The target is the bacterial sulfur carrier protein ThiS: MTVNGDPRDVPADCTVATVVAEAGVAPDERGVAVAVDGDVVPRSRWAATPLNPEARVEVLRATAGG

The starting antibody Fv, numbered sequentially along its heavy (H:) and light (L:) chains, with target residues left unprefixed, is: VH: EVQLVESGPGLVQPSQSLSITCTVSGFSGKNYFDHWVRQSPGKGLEWLGVILMSEEKFYNAAFISRLSITKDNSKSQVFFKMNSLQPNDTAVYYCDRASFSKDNDEYWGQGTLVTVSA VL: DVLMTQSPLSLPVSLGDQASISCRSSQTVPYSGSIAFLEWYLQKPGQSPKLLIYKASNRFYGVPDRFSGSGSGTDFTLKISRVEAEDLGVYYCFQYNTNNFTFGGGTKLEIK

A model of the two together, with the target as the first chain:
């Protein structure tokens, strides 16, 4: 699995919410979008979206450089 | 070529609502977000709000009670609405789209002047 | 609320001079890793702003290498090693701090 281009191991029970938290996103932070393999995952589905070892995850802030 | 064009009313009466449409053409990116920014005459830039590609949005706390940002992807348009305008809301209003796919692109409209009469 | 204070407000220079513009935040600007969510924009007369620097020190696409950004925490600096006529205008810093985007007040770079 990659997160913003960096290789990551996939722990047990890894979801989009797990990756978002490990990327340093504050719990109440709103300016964040997530894509998995190029597809947007809405915030309401972060905790319910599992990640496999082949996933390409992008955690993007609404800033230049993402 | 990518273009953003703001279309607004020009002149607004006090306490009325402002609606501005940002029309985006020539843009092909997937991962983007749209900011709204204004600039008062003689003042600097002021950030108003952003809508993300997920359609999640958030606003400058000073404006949150009177600001609404929405979009229609089928028309490539972003909509800005602000209620209860006062003369100190006179400004040039900009939309700005940034893309962070491979290109790290950023595009601003030319801005639209909105004058709130006394 | 986060306040961004730029200094100086006006910076008169001769062409070829080095210029240095300061931006100070009232709160630590957060970031991923060691790089802050801080940007620099240039607005030339009659134009929309254009991005110069993102994440404190990264030059945006097409920005000449005479522009450099540095700083962390609350104190950030934009330097121009040799000012050219095309560099004249108003410079703004811009920060992101958990649901808060804030521009600095601007620094006008102008000819003596």
């Amino acid at each position: 699995m990659t997160v913003n281009g960096d290789p990551r191991d996939v722990p047990a029970d890894c979801t989009v919410a797990t990756v978002v938290a490990e990327a340093g996103v504050a719990p109440d932070e709103r300016g964040v979008a997530v894509a998995v393999d190029g597809d947007v995952v809405p915030r309401s589905r972060w905790a319910a979206t599992p990640l496999n070892p082949e996933a390409r995850v992008e955690v993007l802030r609404a800033t230049a450089g993402g | 070529e990518v273009q953003l064009v703001e279309s607004g009313p020009g002149l607004v009466q006090p306490s009325q609502s402002l609606s501005i449409t940002c029309t985006v053409s020539g843009f092909s990116g997937k991962n983007y977000f749209d900011h709204w920014v204004r600039q008062s005459p003689g003042k600097g830039l002021e950030w108003l709000g952003v809508i993300l590609m997920s359609e999640e949005k958030f606003y400058n706390a000073a404006f949150i009670s009177r600001l609404s940002i929405t979009k229609d992807n089928s028309k490539s348009q972003v909509f800005f609405k602000m209620n209860s305008l006062q003369p100190n809301d006179t400004a040039v209003y900009y939309c700005d789209r940034a893309s962070f796919s491979k290109d790290n692109d950023e595009y601003w409209g030319q801005g639209t002047l909105v004058t709130v009469s006394a | 609320d986060v306040l961004m204070t730029q200094s100086p407000l006006s910076l008169p220079v001769s062409l070829g001079d080095q210029a240095s513009i300061s931006c100070r935040s009232s709160q630590t600007v957060p970031y991923s890793g060691s790089i802050a969510f801080l940007e620099w924009y240039l607005q030339k007369p009659g134009q929309s702003p254009k991005l110069l620097i993102y994440k404190a020190s990264n030059r945006f696409y097409g920005v000449p290498d005479r522009f450099s950004g540095s700083g962390s925490g609350t104190d950030f600096t934009l330097k121009i090693s040799r000012v050219e006529a095309e560099d004249l205008g108003v410079y703004y810093c811009f920060q992101y701090n958990t649901n808060n985007f804030t521009f600095g007040g601007g620094t006008k770079l102008e000819i003596k």

Every structure here is a model, and every verdict on binding is a prediction drawn from the modeled interface rather than a measurement.

## H:58 and L:55

What happens with H:F58→D / L:K55→S? The pair is predicted to be very harmful. In the starting design, H:F58 in CDR-H2 rests against the target's R30 and G31, while L:K55 in CDR-L2 lies along G65 and hydrogen-bonds to its backbone. The variant cannot be placed reliably on the target. Shorter side chains may fail to reach these loops, but either substitution could be responsible.

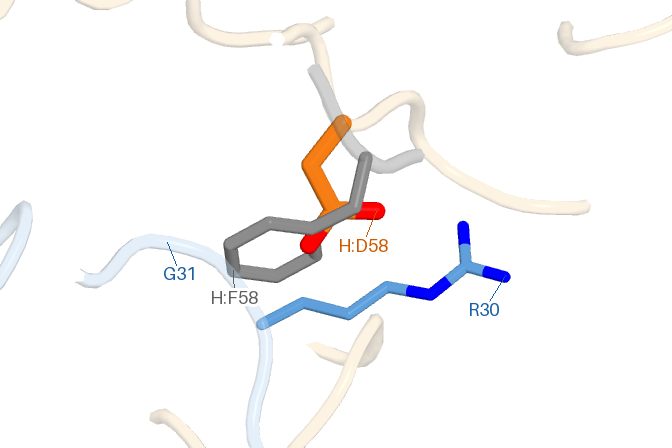
H:F58→D beside R30 and G31, with the old side chain gray, the new one orange and target residues blue. In every panel, a dashed line is a polar contact in that particular model; the text counts only contacts that most of the models share.

## L:96

How does L:Y96→W fare in CDR-L3? It is predicted to be severely harmful. The tyrosine hydrogen-bonds to E29 and sits against E29, R61 and T63, whereas tryptophan yields no trustworthy pose. The bulkier ring may fit poorly among these neighbors.

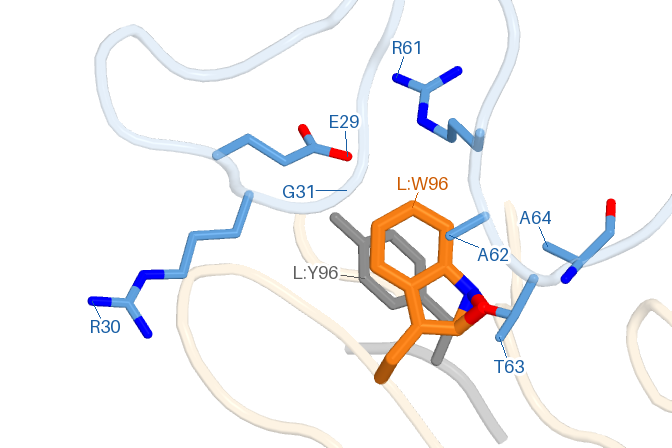
L:Y96→W amid E29, R30, G31 and R61 through A64.

## H:54 and L:33

What about adding charges with H:S54→D / L:G33→K? This is predicted to be helpful. In CDR-H2, the serine only grazes V40, while the aspartate settles against P42. In CDR-L1, lysine replaces a glycine with no lasting contact and forms a salt bridge to D6, despite the like charge of R8 nearby. Either new contact could explain the gain, and both substitutions enter the parent sequence, the best design so far.

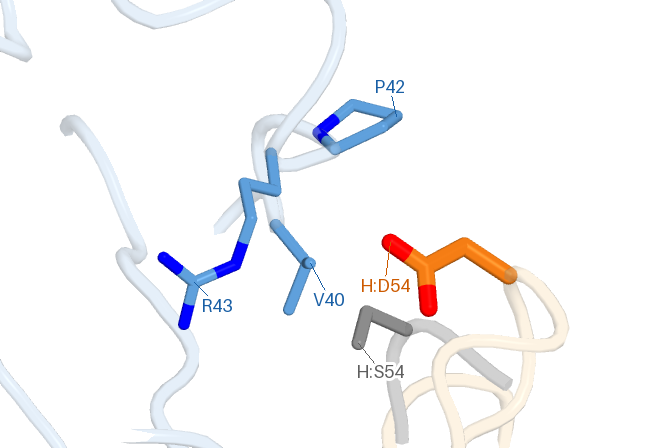
H:S54→D near V40, P42 and R43.

## L:55 and L:101

What follows from L:K55→G / L:F101→N? The variant is predicted to be very harmful, and its placement becomes uncertain. In the parent sequence, L:K55 hydrogen-bonds to the backbone of G65 and G66, and L:F101 in CDR-L3 covers A62 and T63. Removing the lysine side chain and the ring together plausibly loosens the hold on the target's C-terminal tail.

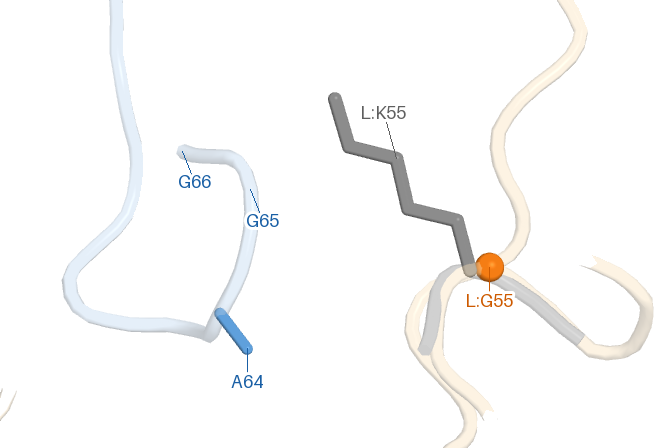
L:K55→G beside A64, G65 and G66, with the variant laid onto the earlier pose.

## H:33 and L:31

And H:F33→V / L:Y31→D? These are predicted to be harmful. H:F33 in CDR-H1 spans A62 and T63, but valine reaches only A62. In CDR-L1, aspartate gives up the tyrosine's faint touch on R61. L:E39 gains contact with A64, but the L:K33 bridge to D6 and the L:T98 contact with E29 disappear. Reduced packing is a plausible cause.

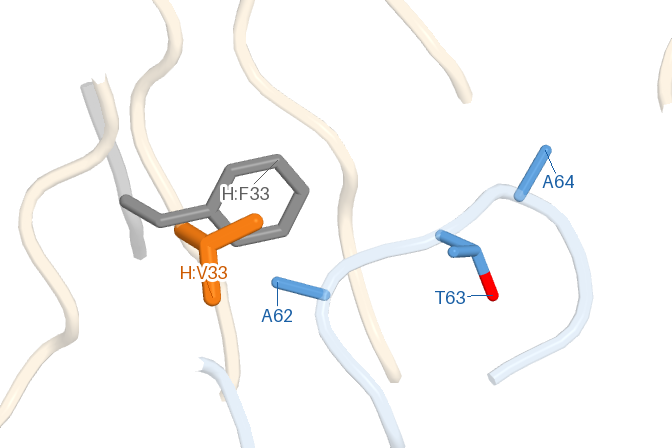
H:F33→V next to A62, T63 and A64.

## H:54 and L:96

How do two asparagines do, in H:D54→N / L:Y96→N? They are predicted to be highly harmful. H:N54 trades contact with P42 for a hydrogen bond to the V32 backbone. L:N96 merely brushes A62 and T63, abandoning E29 and R61, and the salt bridge from H:E56 to R43 also breaks. Asparagine at L:96 looks too short to fill the site, though its effect is not isolated.

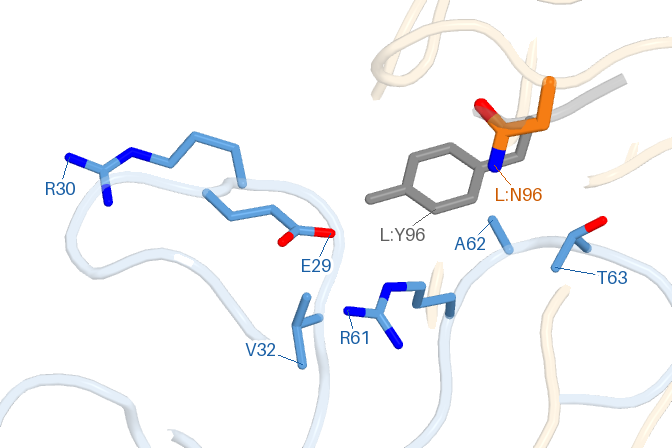
L:Y96→N among E29, R30, V32, R61, A62 and T63.

## L:54 and L:55

What does L:Y54→V / L:K55→N do? It is predicted to be harmful. The framework residue L:Y54 lies against A64 and G65, and valine keeps only G65. Asparagine loses the lysine's backbone hydrogen bonds. H:N31 picks up E58 and L60 elsewhere, but that apparently cannot offset the lost contacts with the tail.

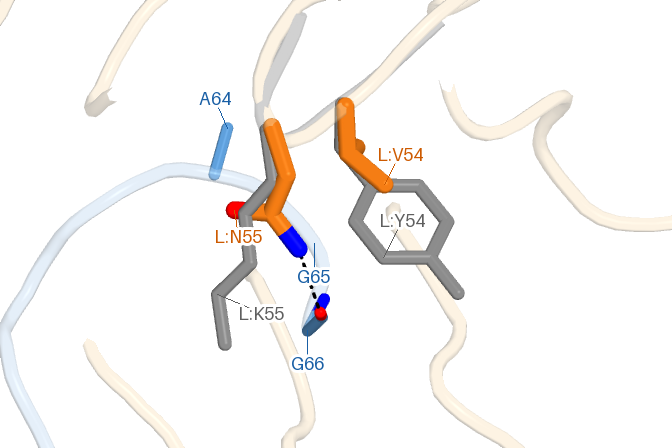
L:Y54→V / L:K55→N beside A64, G65 and G66, with the old binder laid onto the new pose.

## H:31

What difference does H:N31→Y make in CDR-H1? It is predicted to be harmless, with no clear gain. Asparagine hydrogen-bonds to the G38 backbone and touches V40, whereas tyrosine lies across A35, G38 and L60. A polar contact seems to be traded about evenly for packing, and the parent sequence stays unchanged.

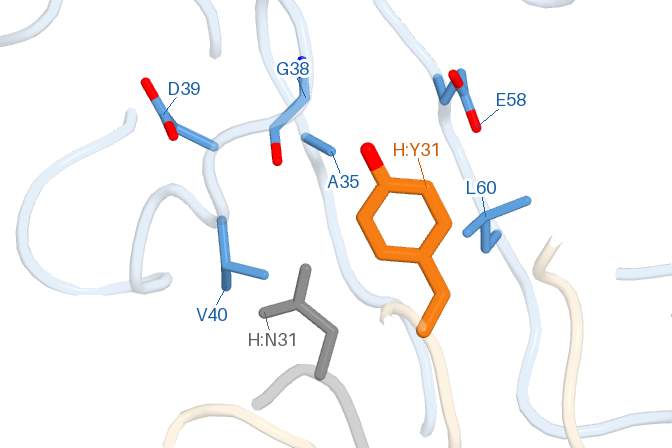
H:N31→Y among A35, G38, D39, V40, E58 and L60.

## H:33 and L:96

What if aromatic rings are exchanged, as in H:F33→W / L:Y96→F? The prediction is that this is very harmful, and no dependable pose emerges. Tryptophan may crowd the place of H:F33 against A62 and T63, while phenylalanine lacks the hydroxyl that L:Y96 offers E29. This variant cannot separate the two explanations.

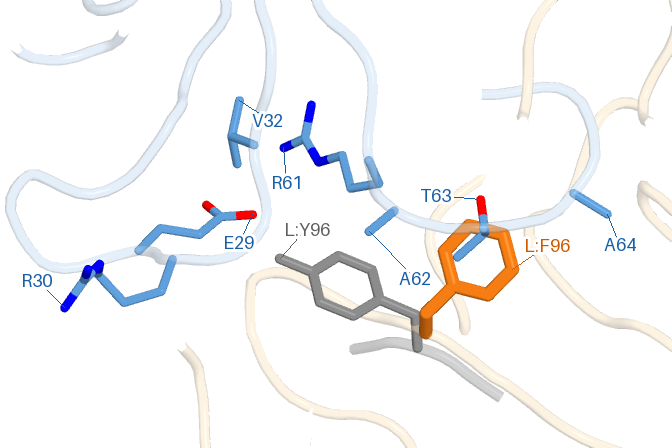
L:Y96→F near E29, R30, V32 and R61 through A64, with the variant laid onto the earlier pose.

## H:54 and L:31

Where does H:D54→L / L:Y31→R lead? It is predicted to be harmless and is not kept. Leucine retains the aspartate's contact with P42 and adds V40. Arginine finds no stable partner where tyrosine skimmed R61, and the L:K33 bridge to D6 goes. Neither that bridge nor a charge at H:54 appears essential, although gains and losses may cancel.

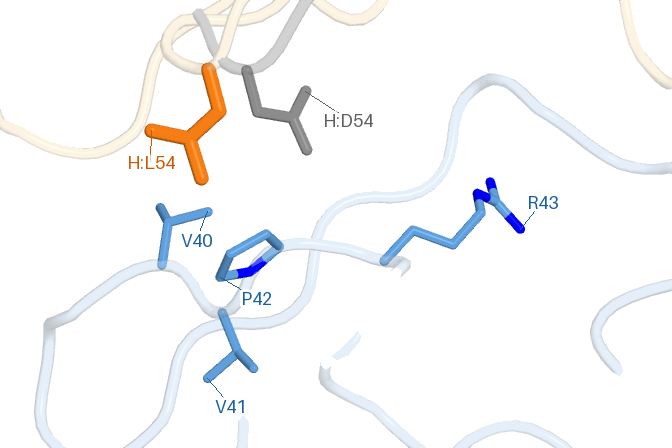
H:D54→L alongside V40, V41, P42 and R43.

## H:31 and H:100

What comes of H:N31→Y / H:F100→H? Together they are predicted to be helpful, and both join the parent sequence. H:Y31 leaves the asparagine's partners G38 and V40 for A35, E58 and L60. In CDR-H3, phenylalanine packs against A33, L60, R61 and A62; histidine keeps L60 and hydrogen-bonds to the backbone of R61 and T63. H:F33 leaves T63 and takes up A33, L60 and R61.

Since the tyrosine alone is neutral, the histidine likely makes the difference, at least in its company. Its ring can both pack and satisfy exposed backbone groups.

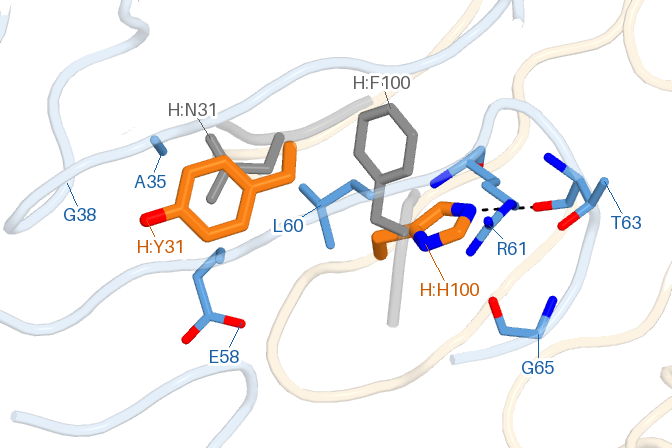
H:F100→H / H:N31→Y with A35, G38, E58, L60, R61, T63 and G65, the old binder laid onto the new pose.

## H:31 and H:33

How does CDR-H1 respond to H:Y31→F / H:F33→I? The change is predicted to be severely harmful, leaving the binding pose unresolved. H:Y31 covers A35, E58 and L60, and H:F33 covers A33 and L60 through A62. A branched isoleucine may stand in poorly for that flat ring, though the lost hydroxyl at H:31 could also matter.

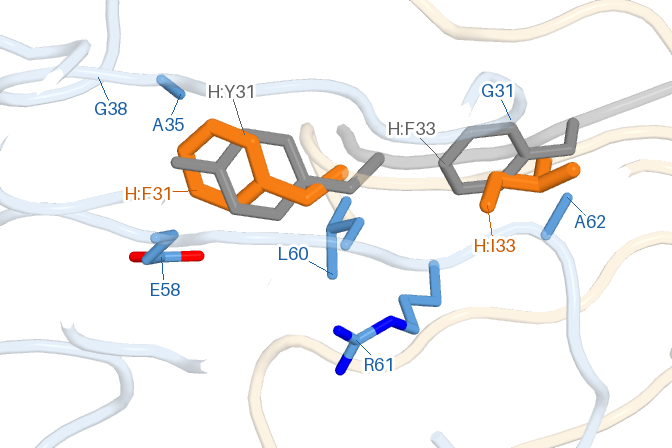
H:Y31→F / H:F33→I near G31, A35, G38, E58, L60, R61 and A62.

## L:96 and L:101

What is the effect of L:Y96→F / L:F101→P? This variant is predicted to be harmless, but is not carried forward. L:F96 loses the tyrosine's hydrogen bonds to E29 and the R30 backbone and shifts onto A62 and T63, which L:P101 no longer holds. One ring may be substituting for the other, although the contacts do not fully explain the tolerance. This casts suspicion on H:F33→W in the earlier pairing, albeit in a different parent sequence.

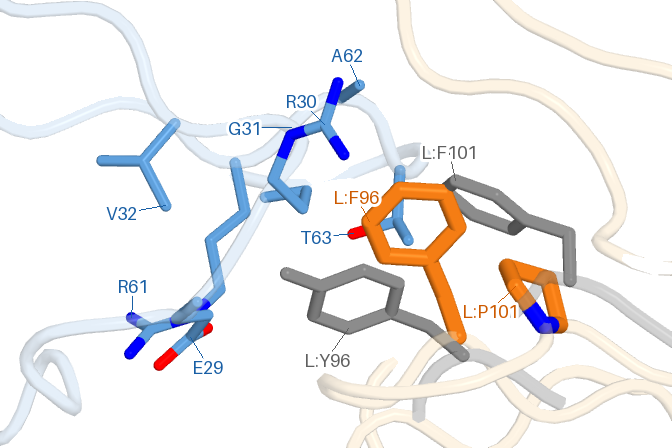
L:Y96→F / L:F101→P near E29 through V32 and R61 through T63.

## H:98

What does H:A98→V bring to CDR-H3? It is predicted to be helpful and becomes part of the parent sequence. Alanine just reaches T63, and valine lightly touches both T63 and A64. It may fill a small gap or steady the loop, but such faint contacts leave the reason open.

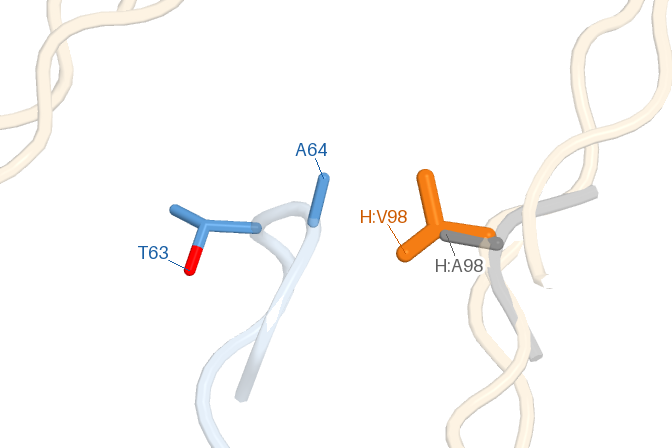
H:A98→V beside T63 and A64.

## H:58 and L:96

How does H:F58→A / L:Y96→W turn out? It is predicted to be harmful. Alanine still touches R30, as the phenylalanine does. Tryptophan keeps a hydrogen bond to E29 and packs against R30, but loses R61 and the bond to the R30 backbone. The bridge from H:E56 to R43 also goes. Tryptophan can thus be accommodated here, yet neither variant containing it matches its parent sequence.

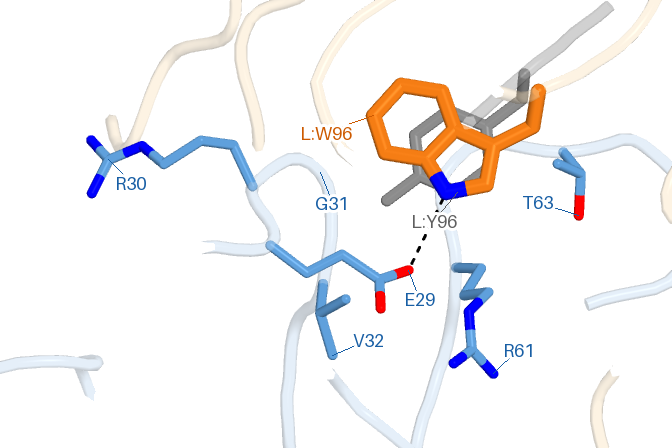
L:Y96→W among E29 through V32, R61 and T63.

## H:53 and L:32

What results from H:M53→P / L:S32→G? The pair is predicted to be helpful, and both substitutions are kept. In CDR-H2, methionine touches V40, while proline meets both A33 and V40. H:Y31 gains G38 and V40, including a hydrogen bond to the G38 backbone, though L:Y96 releases R61. Neither residue at L:32 in CDR-L1 holds the target. Compact proline may let the heavy chain sit closer, but an indirect contribution from glycine remains possible.

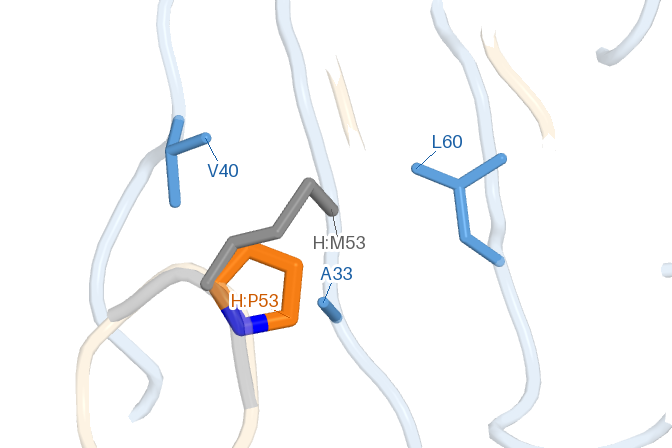
H:M53→P near A33, V40 and L60.

## What ThiS asks of a binder

The best design carries H:N31→Y / H:M53→P / H:S54→D / H:A98→V / H:F100→H / L:S32→G / L:G33→K. It is predicted to bind far better than the start, with a confidently modeled interface.

Its sequence is: VH: EVQLVESGPGLVQPSQSLSITCTVSGFSGKYYFDHWVRQSPGKGLEWLGVILPDEEKFYNAAFISRLSITKDNSKSQVFFKMNSLQPNDTAVYYCDRVSHSKDNDEYWGQGTLVTVSA VL: DVLMTQSPLSLPVSLGDQASISCRSSQTVPYGKSIAFLEWYLQKPGQSPKLLIYKASNRFYGVPDRFSGSGSGTDFTLKISRVEAEDLGVYYCFQYNTNNFTFGGGTKLEIK

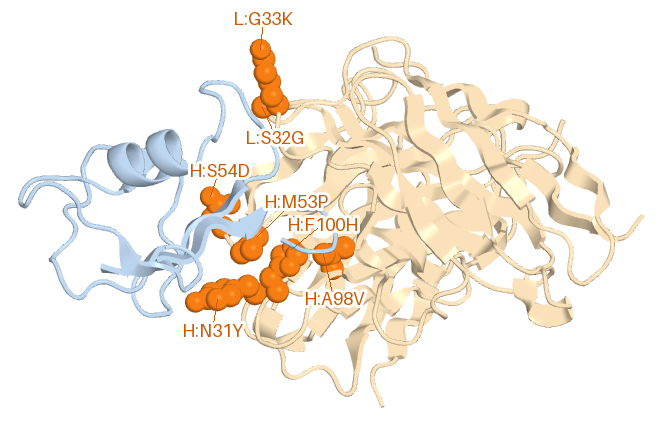
The final complex, with the target pale blue, the binder pale orange and side chains that differ from the start as orange spheres.

The predictions favor enclosing the target's C-terminal stretch, L60 through G66, with rings and backbone hydrogen bonds. That means phenylalanine at H:33, histidine at H:100 and tyrosine at L:54, with valine at H:98 and the long lysine at L:55. H:H35 and L:E39 supply further backbone bonds.

On the patch formed by A33, A35 and V40, they favor tyrosine at H:31 and compact proline at H:53, while H:54 accepts aspartate or leucine against P42. The E29 to G31 loop suits tyrosine at L:96 and phenylalanine at H:58, with H:E56 pairing with R30 and R43. Phenylalanine at L:96 is tolerated alongside proline at L:101.

They disfavor tryptophan or asparagine at L:96, valine, isoleucine or tryptophan at H:33, and shorter side chains at H:58, L:54 and L:55. Apart from tryptophan at L:96, these warnings all come from paired substitutions, so each is tentative on its own.